Scientist: The target is a Bacteroidaceae peptidase S24/S26A/S26B/S26C domain-containing protein: MKTNLLAFKVTGDSMDDGTRSSFEPGDKLIVQPFSIGDFRNSIGNDLNSFWVIEMKKGVLVRQIVEYANDTIKCHPLNSSEQYTDTFIEIENIVKMYRVMQLQRKPIRYGE

The starting binder is an antibody Fv: VH: QITLKESGPTLVKPTQTLTLTCTFSGFSLSSDEYGASWIRQPPGKALEWLASILGDNIEAYNPSLKSRLTVTKDTSKNQVVLTMTNMDPVDTATYYCARADDRGFGYWGQGTLVTVSS VL: DIQMTQSPSSLSTSVGDRVTITCRASQDISNNVAWYQQKPGKAPKLLIYDASKLQSGVASRFSGSGSGTDFTFTISSLQPEDVATYFCQQYKDRTDTFGQGTKLEIK

Predicted structure:
């Protein structure tokens, strides 16, 4: 339970559904790193949680909505046509980070 | 339908800087899943990966060429740009852009031949 | 830096024959191998990814196998349209390396 939290800056729009509770480019996420072993052991009891997923060729932000056969189903909140649910085999993941908190500077009206 | 197209000069002189642009259609570079890679192929020779710019703007470079390469992304124009400094005749090749993800290169441009000649 | 050693460099065989091409990685790359077909004047076409998975729209006579350091690409029954150069590629980390290529011809 003693873990160091990290900050992650959102740069893509895959989790931007237009609501204030979604993740916009420029948002800061406070994340908890998980080893792949800890992730396997916990994700079945933590479905619909939000994750930063480090892959070989990129870093994704997704909601994990299913887990079976060492494979996770990843849901982007952005409903645009270019984004669809995808399946990722855990063996292809470099590192997992659970999103704990969204930090966003408030909009200042009239400035 | 996803397409990629390379554009830029087809002839450069030694020591000049090459700038190539890859324009994506049917797909937005604002996605965090996909990026772009540049691969070259000298006439009759093997493919050589040069650089990638991936989701969240992570950049990767061929270590033997890293000091000469810069890759950038402009999501508003749906373009990726490669800059390669100090061109030499041995850099004569067809330059391809490709869409990058964790499954290899599924989409390629048609390529553009760049000749480096004094 | 991960090296990919591809063999043979060229191969000449008959229509209907089974074709086998191999790649060896200089270190363990798990299943992070792709295979490409390239015809003269054209960009490469992805055939196989993750060592053994067939890319959408690719004929079932193409297959791949292997894990770790040794990888095999197979054409079960060579067709005339399969005359091309074939490349393997590793993508274990953020860098990419291609094999030297195998030029396939029909006798």
């Amino acid at each position: 339970m003693k873990t160091n939290l990290l900050a992650f800056k959102v740069t893509g729009d895959s989790m931007d559904d237009g609501t204030r509770s979604s993740f916009e480019p420029g948002d800061k996420l406070i994340v908890q790193p998980f080893s792949i072993g800890d992730f396997r052991n916990s994700i079945g009891n933590d479905l619909n949680s939000f994750w930063v997923i480090e892959m070989k060729k990129g870093v994704l932000v997704r909601q994990i909505v299913e887990y079976a056969n060492d494979t996770i189903k990843c849901h982007p909140l952005n409903s645009s046509e270019q984004y669809t649910d995808t399946f990722i085999e855990i063996e292809n993941i470099v590192k997992m980070y659970r999103v704990m908190q969204l930090q966003r500077k408030p909009i200042r009206y009239g400035e | 339908q996803i397409t990629l197209k390379e554009s830029g000069p087809t002839l450069v002189k030694p020591t000049q800087t090459l700038t190539l642009t890859c324009t994506f259609s049917g797909f937005s570079l604002s996605s965090d899943e996909y990026g772009a890679s540049w691969i070259r192929q000298p006439p009759g020779k093997a493919l050589e990966w040069l650089a990638s710019i991936l989701g969240d703007n992570i950049e990767a470079y061929n270590p033997s060429l890293k000091s000469r390469l810069t890759v950038t992304k402009d999501t508003s124009k749906n373009q990726v740009v490669l800059t390669m400094t100090n061109m030499d005749p041995v850099d004569t090749a067809t330059y391809y852009c490709a869409r990058a993800d964790d499954r290899g290169f599924g989409y390629w441009g048609q390529g553009t031949l760049v000749t480096v000649s004094s | 830096d991960i090296q990919m050693t591809q063999s043979p460099s060229s191969l000449s065989t008959s229509v209907g024959d089974r074709v086998t091409i191999t790649c060896r990685a200089s270190q363990d790359i798990s299943n992070n191998v792709a295979w490409y077909q390239q015809k003269p004047g054209k960009a490469p076409k992805l055939l196989i990814y993750d060592a053994s998975k067939l890319q959408s729209g690719v004929a079932s006579r193409f297959s791949g196998s292997g894990s770790g350091t040794d990888f095999t690409f197979t054409i079960s029954s060579l067709q005339p349209e399969d005359v091309a150069t074939y490349f393997c590629q590793q993508y274990k980390d953020r860098t990419d390396t291609f094999g030297q290529g195998t030029k396939l011809e029909i006798k």

How does it sit?

Colleague: Every structure and outcome here is a computed prediction, with nothing measured. Numbering is sequential along each chain; antibody residues are marked heavy or light, and the rest are the target's. Heavy Asp32 and Glu33, in CDR-H1, form salt bridges with target Arg62. Heavy Leu54, heavy Asp102 and light Asp96 gather around Lys57, while light Lys53 pairs with Glu89.

Scientist: Does heavy Ser31→Leu make binding stronger or weaker?

Colleague: Neither; it is predicted to be about equal. Serine rests against Tyr83, whereas leucine finds no lasting partner. The pose shifts, trading some hydrogen bonds, and the start remains the incumbent.

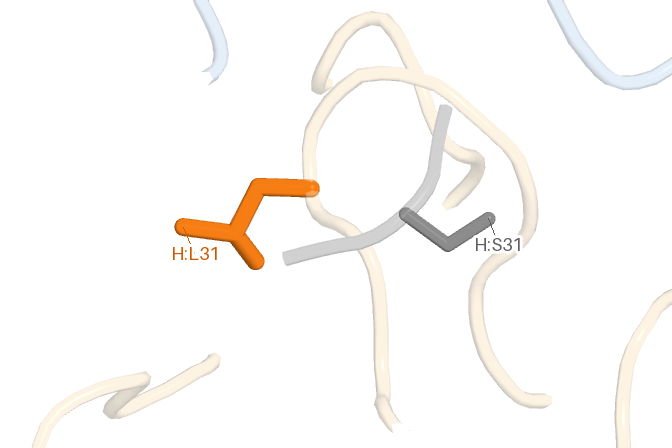
Heavy Ser31→Leu, old side chain gray and new orange; target residues are blue in close-ups, but none is near enough here. In every panel, a dashed line is a polar contact in that particular model; the text follows the consensus of the predictions, so the two can differ.

Scientist: Is heavy Leu54→Glu a gain or a loss?

Colleague: A predicted gain, making it the incumbent. Both side chains lie against Lys57 from CDR-H2, and an acid plausibly suits that positive neighbour. Light Arg94 also comes to touch Lys57.

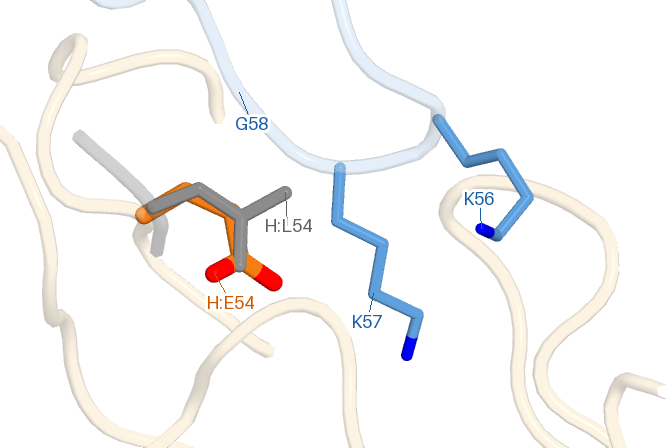
Heavy Leu54→Glu beside target Lys56, Lys57 and Gly58.

Scientist: How does heavy Asp56→Asn/heavy Glu59→Lys affect the favourability of binding?

Colleague: It is predicted to go down. In the incumbent, heavy Asp56 touches Gly58 and hydrogen-bonds to the Val59 backbone, while heavy Glu59 has no stable contact. The mutant has no reliable pose, so blaming reduced negative charge near the target's lysines is only a guess.

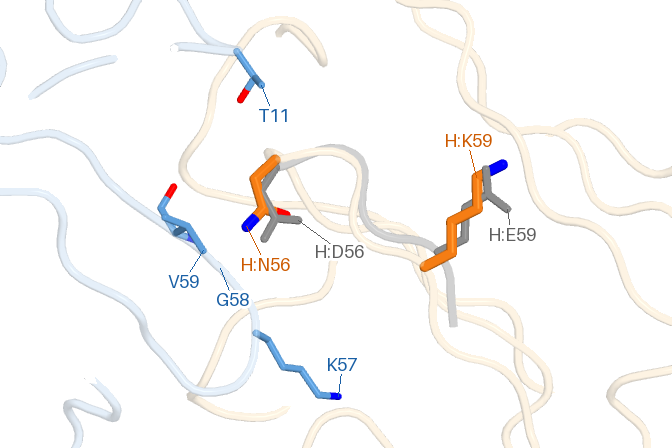
Heavy Asp56→Asn/heavy Glu59→Lys with target Lys57, Gly58 and Val59.

Scientist: How does heavy Glu33→Gln/heavy Glu54→Gln/light Arg94→Trp fare against the incumbent?

Colleague: Far worse, by prediction. Neutralizing heavy Glu33 removes the charge that pairs with Arg62, and the other swaps alter two residues touching Lys57. The mutant cannot be placed with confidence, and no single swap can be blamed.

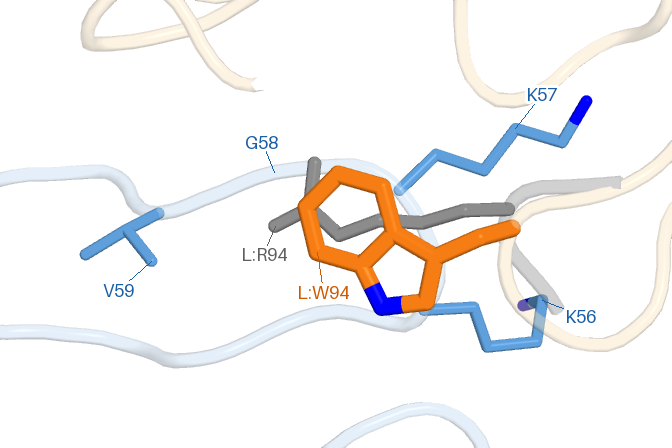
Light Arg94→Trp, laid onto the incumbent's pose, near target Lys56 and Lys57.

Scientist: Stronger or weaker with heavy Glu54→Leu/heavy Asp56→Asn/heavy Glu59→Lys?

Colleague: Much stronger in the prediction, and this becomes the incumbent. The restored leucine still lies against Lys57. Heavy residue 56 leaves Gly58 and Val59 to touch Lys57 and hydrogen-bond to the Lys56 backbone. The pose shifts, bonding heavy Asp32 to Thr11 and heavy Gly26 to Gln82. The same two swaps that hurt alongside heavy Glu54 succeed alongside leucine, so these positions seem to act together.

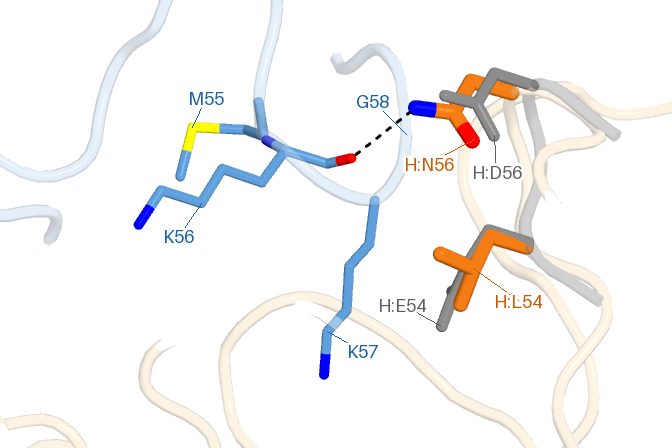
Heavy Glu54→Leu/heavy Asp56→Asn with target Met55 through Gly58.

Scientist: Is heavy Tyr34→Phe/light Asn31→Lys a gain or a loss?

Colleague: A computed gain, and both swaps carry forward. Heavy Tyr34 only grazes Arg62 and Tyr83, while phenylalanine, lacking the hydroxyl, settles against Tyr83. Light Asn31 skims the acidic patch around Glu89, where lysine makes a salt bridge. Either or both could be responsible.

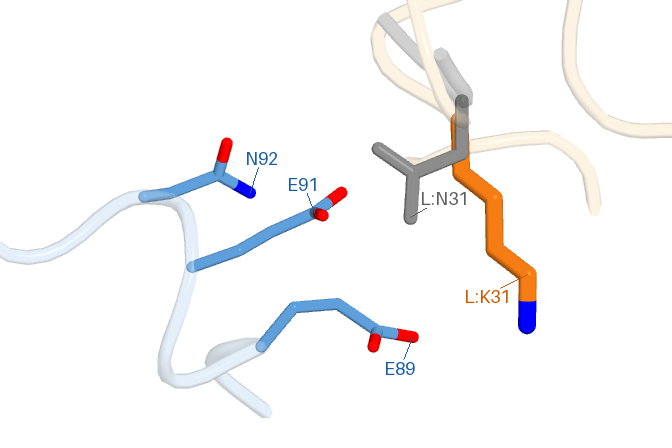
Light Asn31→Lys with target Glu89, Glu91 and Asn92.

Scientist: What happens to favourability with heavy Glu33→Asp/heavy Asp101→Thr/light Arg94→Gly?

Colleague: It is predicted to fall steeply. Heavy Glu33 lies across Val59 and Leu60 to reach Arg62, heavy Asp101 brushes Lys57, and light Arg94 bonds to the Lys56 backbone. A shorter acid or a floppier loop might cost contacts, but there is no trustworthy pose to show it.

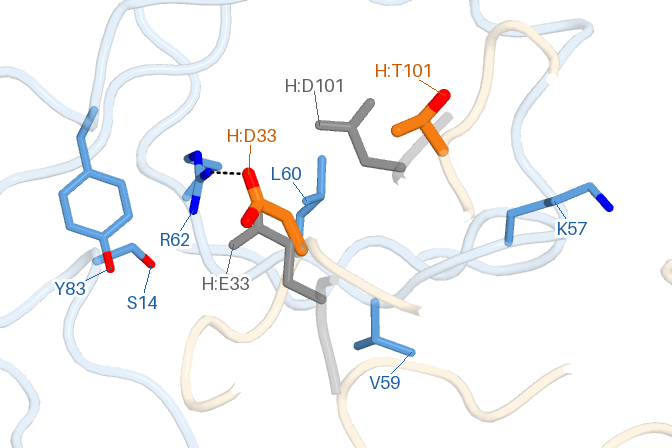
Heavy Glu33→Asp/heavy Asp101→Thr with target Lys57, Val59, Leu60 and Arg62.

Scientist: How does heavy Ser31→His/heavy Glu33→Trp fare?

Colleague: Far worse, as modelled. The serine only skims Thr11 and Gly12, while histidine engages Gln82 and Tyr83. Tryptophan spreads over Met55, Lys57, Gly58 and Leu60 but cannot replace the Arg62 salt bridge. The pose moves and heavy Asp32 loses its Thr11 bonds, losses the new packing apparently cannot repay.

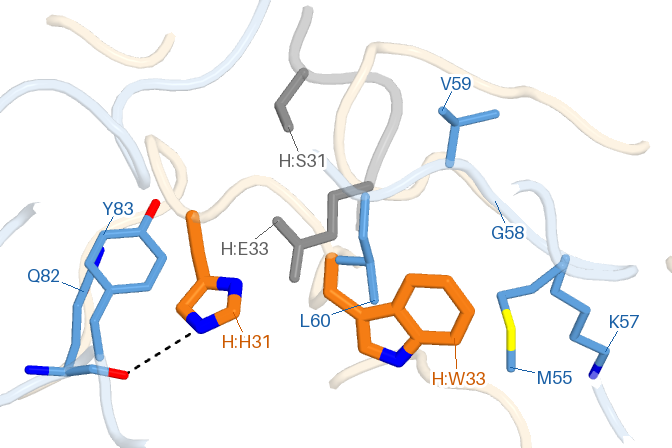
Heavy Ser31→His/heavy Glu33→Trp with target Met55, Lys57, Leu60, Gln82 and Tyr83.

Scientist: Is binding stronger or weaker with heavy Ser31→Arg/heavy Gly55→Asp?

Colleague: It is expected to be much weaker. Arginine gains a salt bridge with Asp13 and a hydrogen bond to Ser80. However, the glycine's backbone bond to Lys57 disappears, and aspartate hardly reaches Thr11 and Val59. The shifted pose again breaks the bonds from heavy Asp32 to Thr11.

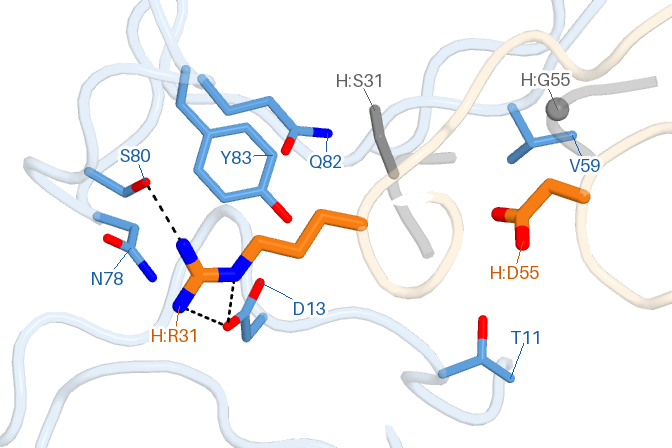
Heavy Ser31→Arg/heavy Gly55→Asp with target Thr11, Asp13, Val59 and Ser80.

Scientist: And heavy Ser31→Arg alone, gain or loss?

Colleague: A large predicted loss. Arginine again reaches Asp13, Ser80 and Tyr83, but heavy Asp32 loses its bonds to Thr11, and heavy Gly26 its bond to Gln82. This swap is damaging by itself, probably because accommodating the long side chain displaces the loop.

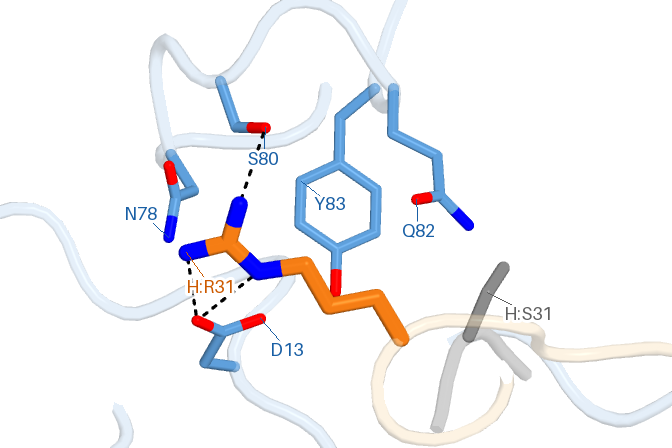
Heavy Ser31→Arg with target Asp13, Ser80, Gln82 and Tyr83.

Scientist: How does light Asn32→Ser affect favourability?

Colleague: It is essentially unaffected in the prediction, so the incumbent stays. Asparagine hydrogen-bonds to target Asn92, and the shorter serine holds no contact, suggesting that bond is worth little.

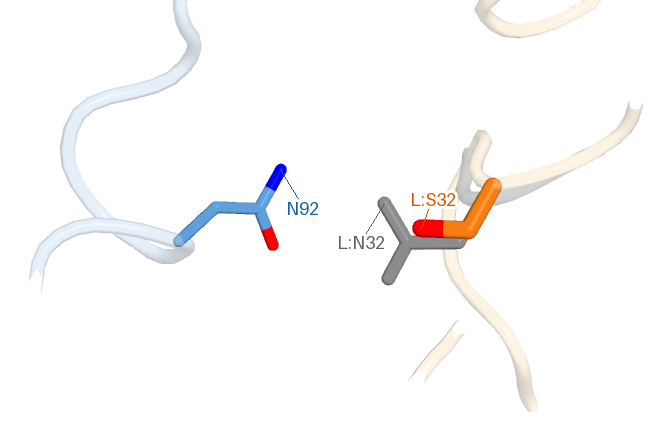
Light Asn32→Ser beside target Asn92.

Scientist: How does heavy Tyr107→Asp/light Ser56→Ala/light Asp96→Glu fare?

Colleague: It is predicted to fare far worse. The tyrosine's packing against Gln82 vanishes, as does the bond from heavy Arg99 to Gln82. Alanine scarcely meets Thr84, where serine sits snugly. Either acid at light 96 pairs with Lys57, so I suspect the other two swaps.

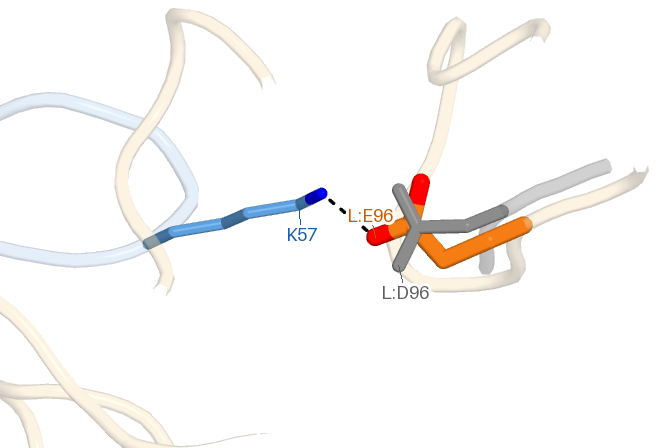
Light Asp96→Glu beside target Lys57.

Scientist: Stronger or weaker with light Ser30→His/light Asp96→Glu?

Colleague: Neither; computed binding is about equal, and the incumbent stands. Serine bonds to Glu91, and histidine to both Glu89 and Glu91, without evident benefit. The Lys57 salt bridge persists, supporting the idea that light 96 tolerates either acid.

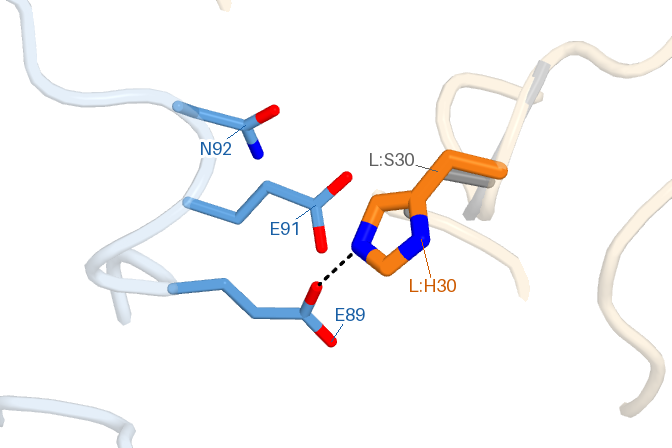
Light Ser30→His with target Glu89, Glu91 and Asn92.

Scientist: Is heavy Glu33→Asp/heavy Arg103→Ser/light Asn32→Asp a gain or a loss?

Colleague: A large loss, by prediction. Heavy Asp33 keeps the Arg62 salt bridge but gives up the packing against Val59 and Leu60. Serine removes a positive charge near Arg62, along with a Thr86 contact, and light residue 32 trades Asn92 for a salt bridge with Lys56. The charges look better matched, so lost packing and the shifted pose may be the cause.

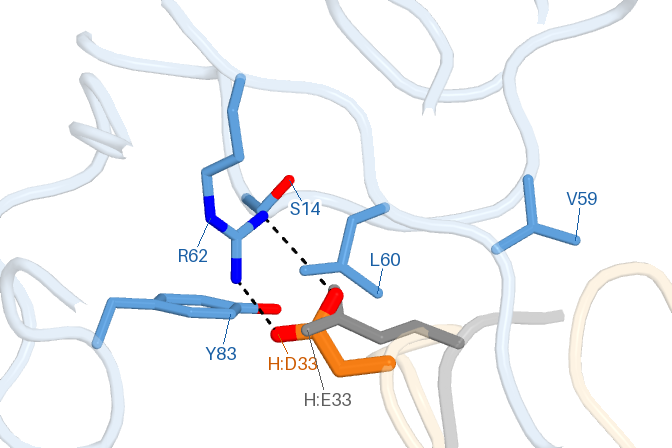
Heavy Glu33→Asp with target Val59, Leu60 and Arg62.

Scientist: What does heavy Glu33→Gly do to favourability?

Colleague: It drops sharply in the prediction. Glycine makes a backbone bond with Val59, but the side-chain packing and Arg62 salt bridge are gone, and the pose slips. This single swap shows the glutamate matters, presumably for both reach and charge.

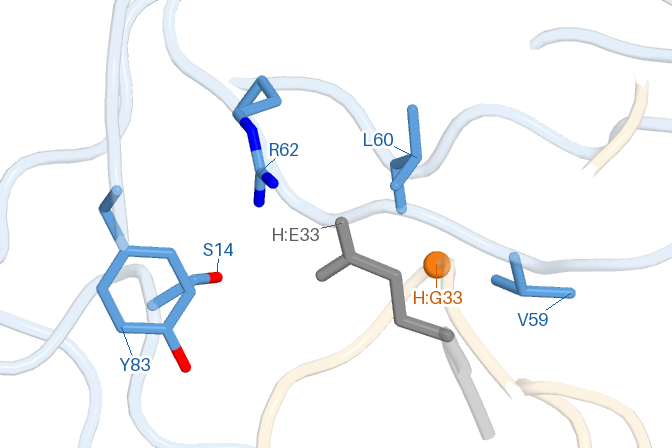
Heavy Glu33→Gly with target Val59, Leu60 and Arg62.

Scientist: Which design ranks best overall?

Colleague: The one carrying heavy Tyr34→Phe/heavy Asp56→Asn/heavy Glu59→Lys/light Asn31→Lys, with a confidently modelled interface and far better predicted binding than the start: VH: QITLKESGPTLVKPTQTLTLTCTFSGFSLSSDEFGASWIRQPPGKALEWLASILGNNIKAYNPSLKSRLTVTKDTSKNQVVLTMTNMDPVDTATYYCARADDRGFGYWGQGTLVTVSS VL: DIQMTQSPSSLSTSVGDRVTITCRASQDISKNVAWYQQKPGKAPKLLIYDASKLQSGVASRFSGSGSGTDFTFTISSLQPEDVATYFCQQYKDRTDTFGQGTKLEIK

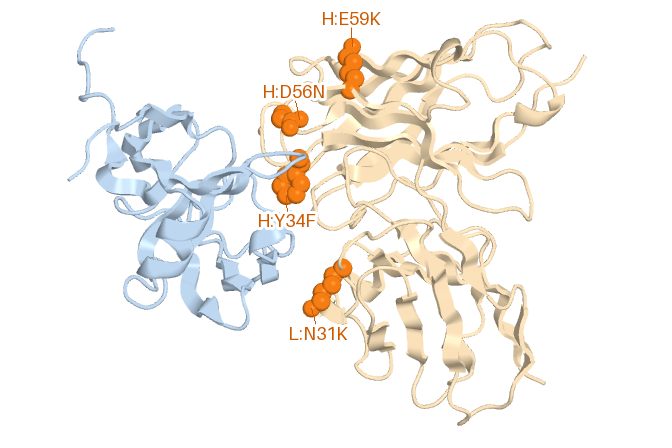
The whole final complex, target pale blue and binder pale orange, with side chains that differ from the start as orange spheres.

Scientist: What does this target want from a binder?

Colleague: The predictions favor glutamate at heavy 33, spanning Val59 and Leu60 to reach Arg62, and serine at heavy 31, in a pose where heavy Asp32 bonds to Thr11. Around target Lys56 and Lys57, they favor heavy Leu54, Gly55 and Asn56, accompanied by heavy Lys59, which makes no steady contact, plus an acid at light 96. Heavy Phe34 against Tyr83 and light Lys31 against Glu89 are favored as a pair, and heavy Tyr107 against Gln82 seems worth keeping. Light 30 and 32 appear more forgiving.

They disfavor arginine at heavy 31 and every mutant that replaces heavy Glu33. Avoid adding a salt bridge or a bulky side chain at the cost of the pose that supports the other contacts.